Nanobody edits against a Chitinophaga protease inhibitor I42 family protein

Target, a protease inhibitor I42 family protein from Chitinophaga: MDTIVKTIKTGSSVPVILPGMGTAGFQWFHSTENGHCIEIKPYDYTQDSIVRDAGTSNDEVFMITGVLPGHARVTFEQRRVWEKDGQIINTQTFDITVTQ

Starting nanobody (numbered sequentially, as is the target): QVQLVESGGGLVQAGGSLRLSCGASGTDGIVFLMGWYRQASGKQRELVASIFYTGSTNYADSVKGRFTISRDNAKNTVYLQMNSLKPEDTAVYYCKATIAEGPGVYAYWGQGTQVTVSS

The two are predicted to dock like this:
């Protein structure tokens, strides 16, 4: 999968929107290299009155915010919640440059 | 500035159908969630249906099988097809859009459109 390249200013955010497979027990997990320049927060759908439903898979949305100038790499991997070393079925990588 | 413009409400007999539309304009952000909520007189606003950017949907139990939500991401527009309408579906229906823009995530509401189902 190609790496997505983003440039953001300190204080600005970029959304990461990933297709969910929660009904099959899959979730997106993330890791960062040089992550001191960014903050990553998942979006919480409870404010939209959306509850988890066995018949649906919600999108997983993560907000990446620039906090200091620098460069970071974020890797998102989709795997089963109960299998920390389980099979990764999808990967998406972001190279983030944070500018002043 | 973001504006949500709703249309399609009205008066209909029980068993009838209506189609609501709501377009979001005035944003360069990503509208990652759109939905319809309703508020009947004297009651709290409740979720009717929502649709994610990728097309997955949620429905209130009371409307499953009767209502269908869809969206056109290119137009930032959400639709609600309401079939087999019942008097208990009478409410003001509100469009909501959740948009990732600039430093954060913001929710925007339409002004609402009245749906009245007569027996």
């Amino acid at each position: 999968m190609d790496t997505i390249v983003k440039t953001i200013k300190t204080g600005s955010s970029v959304p990461v929107i990933l297709p969910g497979m929660g009904t099959a027990g899959f979730q997106w997990f993330h890791s960062t290299e040089n992550g001191h320049c960014i903050e990553i927060k998942p979006y919480d759908y409870t404010q939209d009155s959306i509850v988890r439903d066995a018949g649906t898979s919600n999108d997983e949305v993560f907000m990446i915010t620039g906090v200091l100038p620098g460069h970071a790499r974020v890797t998102f991997e989709q795997r089963r919640v109960w299998e920390k070393d389980g099979q990764i079925i999808n990967t998406q990588t972001f190279d983030i440059t944070v500018t002043q | 500035q973001v504006q949500l413009v709703e249309s399609g409400g009205g008066l209909v007999q029980a068993g009838g159908s209506l189609r609501l539309s709501c377009g979001a304009s005035g944003t360069d952000g990503i509208v990652f969630l759109m939905g319809w909520y309703r508020q009947a007189s004297g009651k709290q606003r409740e979720l009717v249906a929502s649709i994610f950017y990728t097309g997955s949907t949620n429905y209130a139990d009371s409307v499953k099988g009767r209502f269908t939500i869809s969206r056109d991401n290119a137009k930032n527009t959400v639709y609600l097809q309401m079939n087999s309408l019942k008097p208990e579906d009478t409410a003001v229906y509100y469009c909501k859009a959740t948009i990732a823009e600039g430093p954060g995530v913001y929710a925007y509401w339409g002004q609402g459109t009245q749906v009245t189902v007569s027996s």

All structures and outcomes here are computed predictions, and none has been checked by experiment.

1. G104E replaces a CDR3 glycine that only grazes target M63. For this variant, predicted affinity falls relative to the starting design, which remains the current lead. E104 finds no steady partner, and binder P103 loses its backbone hydrogen bond to target S13. The loop may need glycine's flexibility here.

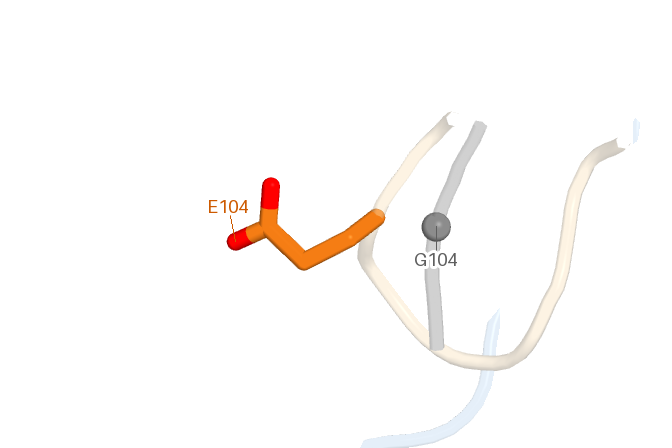
G104E, with no target residue near enough to draw; close-ups show the old side chain in gray, the new one in orange and target residues in blue. Throughout, dashed lines are the polar contacts of just the one model drawn; some don't hold up in repeat predictions, and the text doesn't count them.

2. T54F changes a CDR2 threonine that rests against target P19 and D59 and hydrogen-bonds to D59 through both backbone and side chain. Against the current lead, the variant wins on predicted affinity, and the edit is carried forward. F54 keeps both contacts and the backbone bond, and also reaches target I17 and L18. Covering this largely nonpolar patch with a ring probably outweighs losing the side-chain bond and binder P103's bond to target S13.

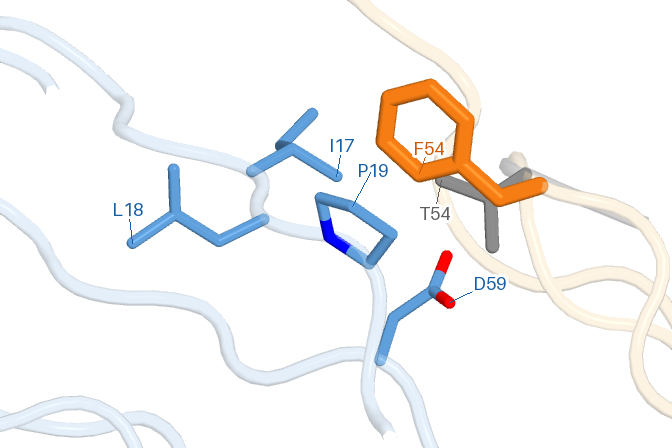
T54F with target I17, L18, P19 and D59.

3. Y53F removes the hydroxyl from a CDR2 tyrosine that lies against target I17 and makes a backbone hydrogen bond to target D59. So, Y53F versus the current lead: the two are predicted to bind about equally, and Y53 stays. F53 preserves both interactions, suggesting that the hydroxyl contributes little.

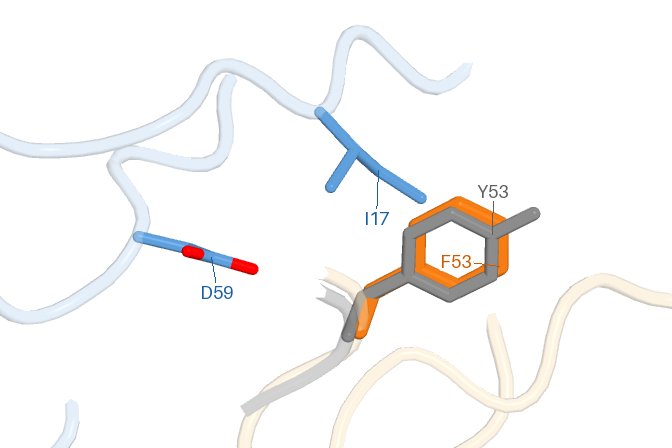
Y53F with target I17 and D59.

4. T98L replaces a CDR3 threonine that contacts target Y43 and hydrogen-bonds to target D48. For the T98L variant, modelled affinity drops below that of the current lead. Leucine touches both residues but cannot make the bond. Binder L33, L47 and F52 lose contact with target D48, S49 and I50, respectively, although binder S50 gains a bond to the target I50 backbone and F52 reaches target V51. A bulkier, nonpolar group beside the aspartate likely unsettles this region.

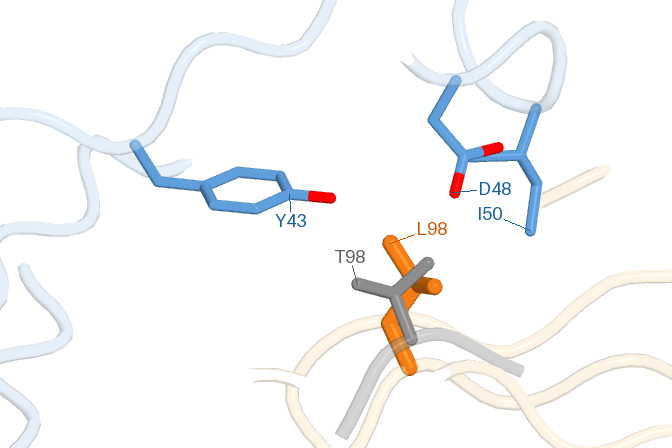
T98L with target Y43, D48 and I50.

5. T57S trims a methyl group from a CDR2 residue that only brushes target T56. Against the current lead, the variant roughly ties on predicted affinity and is not kept. The serine has no lasting target contact, so there was probably little here to lose.

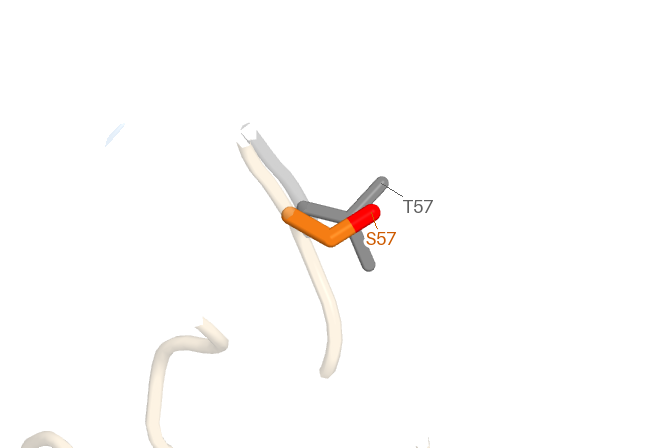
T57S, with no target residue close enough to draw.

6. P103I replaces a CDR3 proline that, in the current lead, is only marginally in contact with target S13. Comparing the two, binding is expected to be about the same, and the proline stays. I103 merely skims target G11, apparently finding no surface on which to bury its hydrophobic side chain.

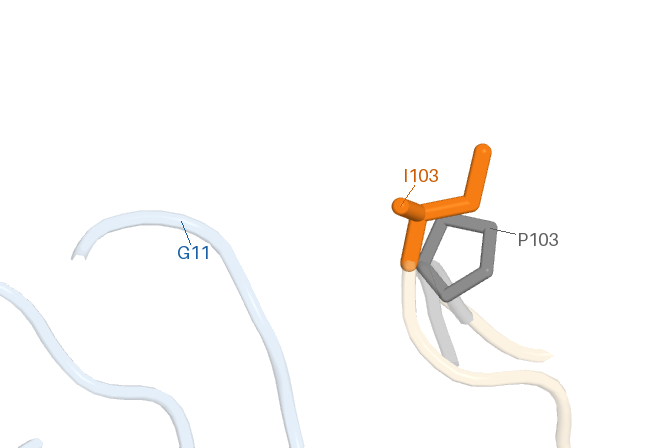
P103I with target G11.

7. F54W enlarges the CDR2 ring that covers target I17, L18, P19 and D59. For this variant, predicted affinity falls sharply relative to the current lead. No reliable bound arrangement emerges, so its contacts cannot be described. The fused rings of tryptophan may be too bulky for a site that accepts a single ring.

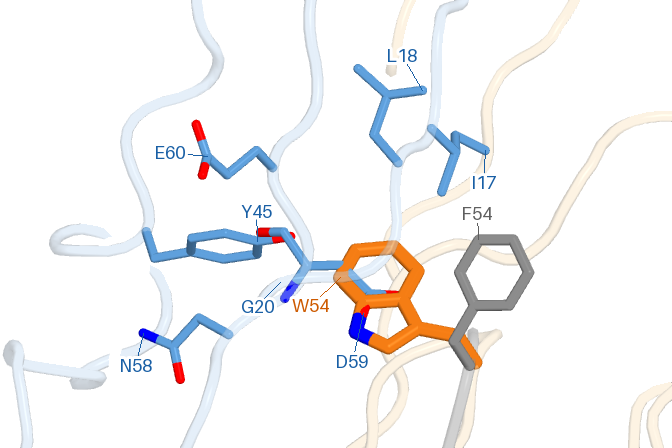
F54W laid onto the earlier design's pose, with target I17, L18, G20, Y45, N58, D59 and E60.

8. Y53R puts a long, positively charged side chain in place of the tyrosine beside target I17 and D59. Against the current lead, the variant loses on computed affinity. R53 retains the I17 contact and the backbone bond but forms no salt bridge with D59. Binder F52 loses target I50, and the backbone bond to target S13 shifts from binder G102 to P103. An unpaired charge and a disturbed neighbour could both contribute.

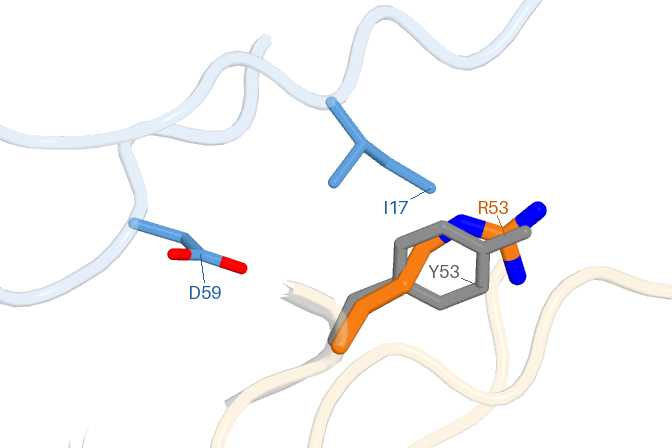
Y53R with target I17 and D59.

9. Y53S shrinks the same tyrosine, with its I17 contact and backbone bond to D59 on the target, to a small polar residue. So, Y53S versus the current lead: the variant is predicted to bind more weakly. S53 only grazes those two residues, the backbone bond is gone, and binder F52 again loses target I50. Serine may hold this part of CDR2 in place less well.

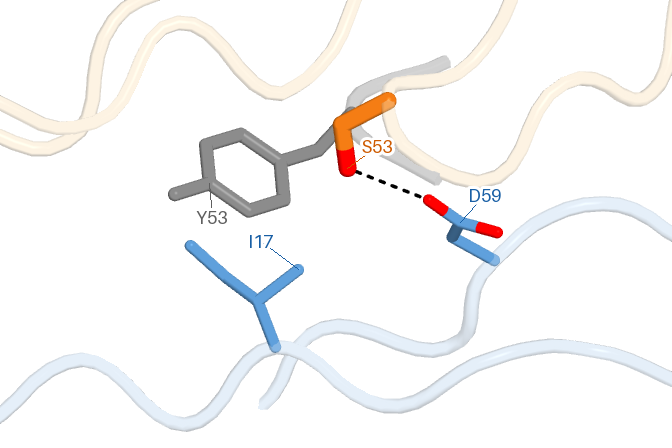
Y53S with target I17 and D59.

10. G102N adds a side chain to a CDR3 glycine that shares a backbone-to-backbone hydrogen bond with target S13. For the G102N variant, predicted affinity rises above that of the current lead, and the edit joins T54F. N102 lies against target S12 and hydrogen-bonds to the S13 backbone, while binder P103 regains its own backbone bond to S13. A short polar amide seems well suited to fastening the loop along this target strand.

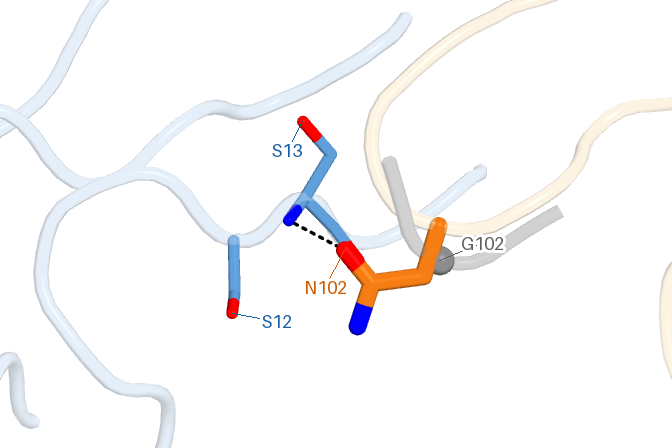
G102N with target S12 and S13.

11. F52L replaces a CDR2 ring in contact with target Y45, I50, N58 and D59. Against the current lead, now T54F+G102N, the variant loses on predicted affinity. L52 keeps the other contacts but no longer reaches target I50. Binder L33 also loses target Y45, binder L47 loses target S49, and binder Y37 loses its bond to the target D48 backbone. The broad ring probably helps seat this whole stretch of the target against the nanobody.

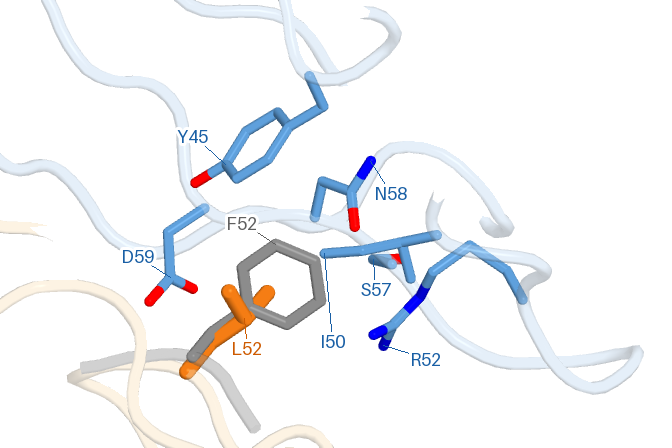
F52L with target Y45, I50, R52, S57, N58 and D59.

12. F54Y adds a hydroxyl to the ring lying over target I17, L18, P19 and D59. Set beside the current lead, the variant is expected to bind about as tightly, and F54 stays. Y54 keeps the same contacts and adds a hydrogen bond to the target I17 backbone. That bond may only repay the cost of taking the hydroxyl out of water.

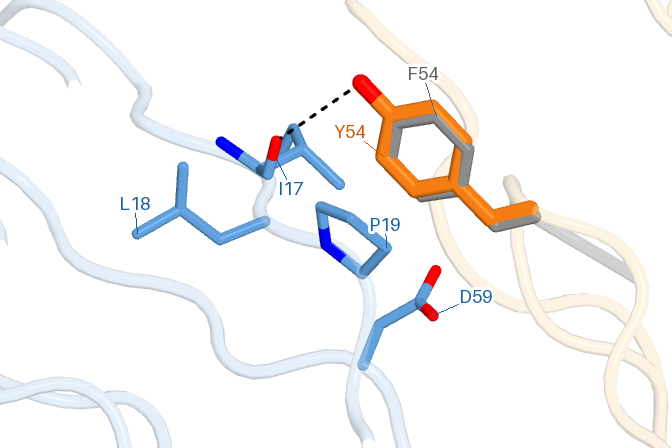
F54Y with target I17, L18, P19 and D59.

13. I30P replaces a CDR1 isoleucine that sits against target P15 and I17. For this variant, modelled affinity falls far below that of the current lead. The contacts do not explain this: P30 touches the same residues, binder A100 gains contact with target M63, and binder N102 gains a bond to target S12. Proline restricts the backbone and lacks an amide hydrogen, so it may strain CDR1.

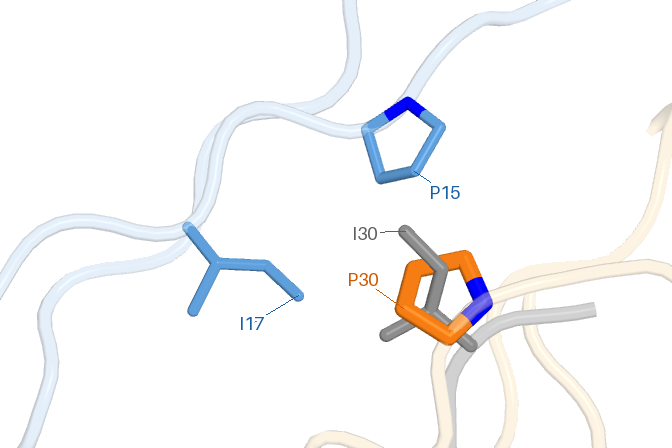
I30P with target P15 and I17.

14. L33F enlarges a CDR1 leucine nestled among target Y45, D48 and I50. Against the current lead, the variant about ties on predicted affinity, and L33 is retained. F33 touches the same residues, and a hydrogen bond appears between binder N58 and target N58. Leucine seems to fill this site adequately already.

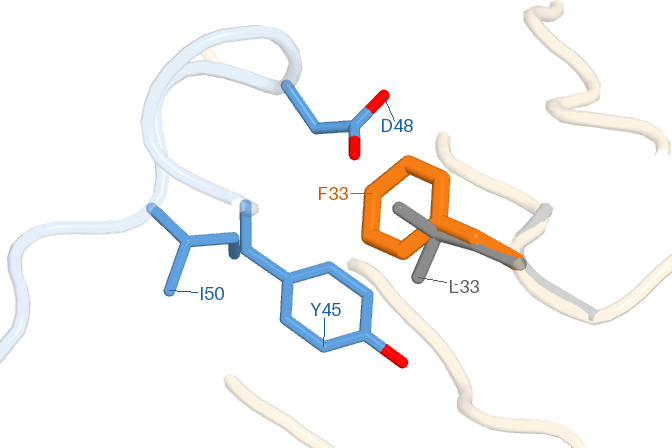
L33F with target Y45, D48 and I50.

15. S50R puts arginine at a CDR2 position whose serine makes only slight contact with target I50. So, S50R versus the current lead: the variant is predicted to bind much more weakly. R50 forms a salt bridge with target D48, but binder L33 loses target D48 and I50, and binder F52 also loses I50. The long, charged side chain likely disrupts packing that is worth more than the new ion pair.

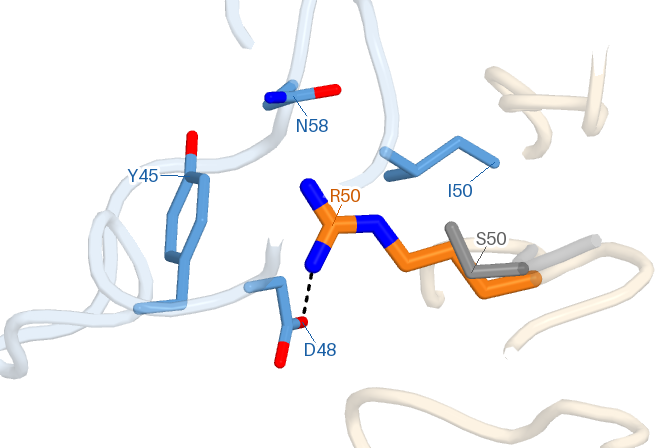
S50R with target Y45, D48, I50 and N58.

16. F54H swaps the phenyl ring over target I17, L18, P19 and D59 for a smaller, polar ring. For the F54H variant, computed affinity stays about level with the current lead, and F54 is kept. H54 preserves the contacts and backbone bond and adds a side-chain hydrogen bond to D59. With phenylalanine, tyrosine and histidine faring alike, a single flat ring appears to matter more than its polar groups.

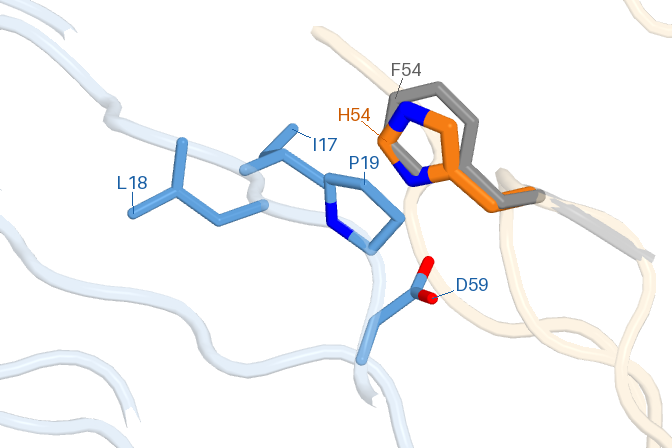
F54H with target I17, L18, P19 and D59.

17. Y53Q puts a neutral amide in place of the tyrosine that touches target I17 and bonds through its backbone to target D59. Against the current lead, the variant roughly ties on predicted affinity and is not adopted. Q53 gives up the I17 contact but keeps the backbone bond, so the ring seems dispensable. Unlike arginine and serine, both glutamine and phenylalanine leave binder F52 against target I50, which may be the more important difference.

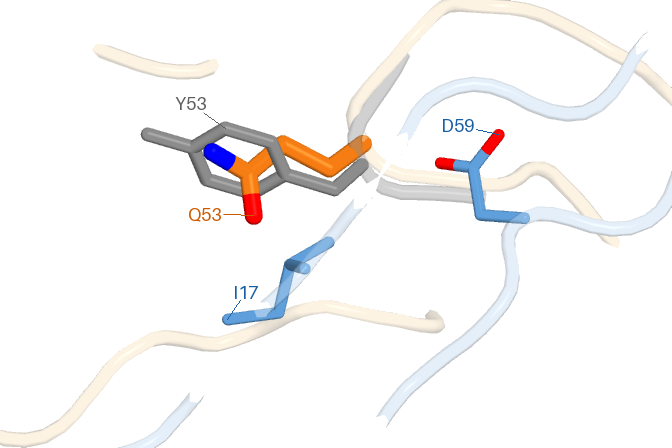
Y53Q with target I17 and D59.

The best design overall is T54F+G102N, with a confidently modelled interface and far better predicted binding than the start.

Final sequence: QVQLVESGGGLVQAGGSLRLSCGASGTDGIVFLMGWYRQASGKQRELVASIFYFGSTNYADSVKGRFTISRDNAKNTVYLQMNSLKPEDTAVYYCKATIAENPGVYAYWGQGTQVTVSS

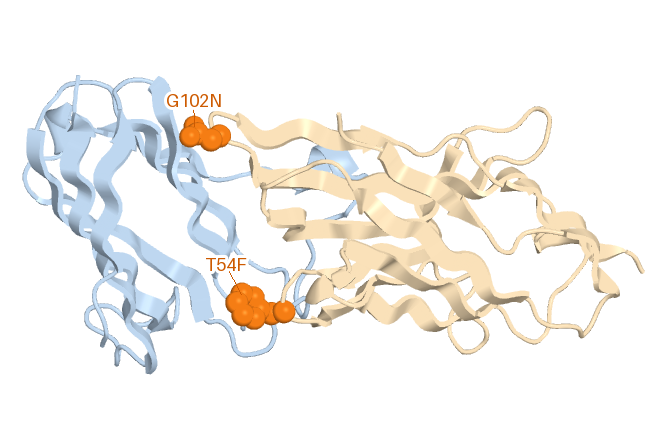
The final complex, with the target in pale blue, the binder in pale orange and the side chains that differ from the start as orange spheres.

Against this target, the predictions favor a single aromatic ring at binder position 54, covering target I17, L18, P19 and D59, and asparagine over glycine at binder position 102, along target S12 and S13. At binder position 53, tyrosine, phenylalanine and glutamine all serve, each keeping the backbone bond to target D59.

Around target Y45, D48 and I50, they favor preserving the existing fit, with the binder supplying phenylalanine at 52, leucine or phenylalanine at 33, a small serine at 50 and a hydrogen-bonding threonine at 98. Every variant that breaks the contact between binder F52 and target I50 is predicted to bind more weakly. Binder I30, on target P15 and I17, and G104 are also best left as they are, while the edits at the marginal positions 57 and 103 make little difference. Other modelled contacts go unedited, so their preferences are unknown, including binder K96's salt bridge with target D48 and the packing of binder F32 and V105 against target Y43.

The predictions most strongly disfavor tryptophan at binder position 54, proline at 30 and arginine at 50. They also disfavor leucine at 52 or 98, arginine or serine at 53, and glutamate at 104. An added hydrogen bond or salt bridge is not enough in itself to improve predicted binding, especially when the surrounding packing is lost.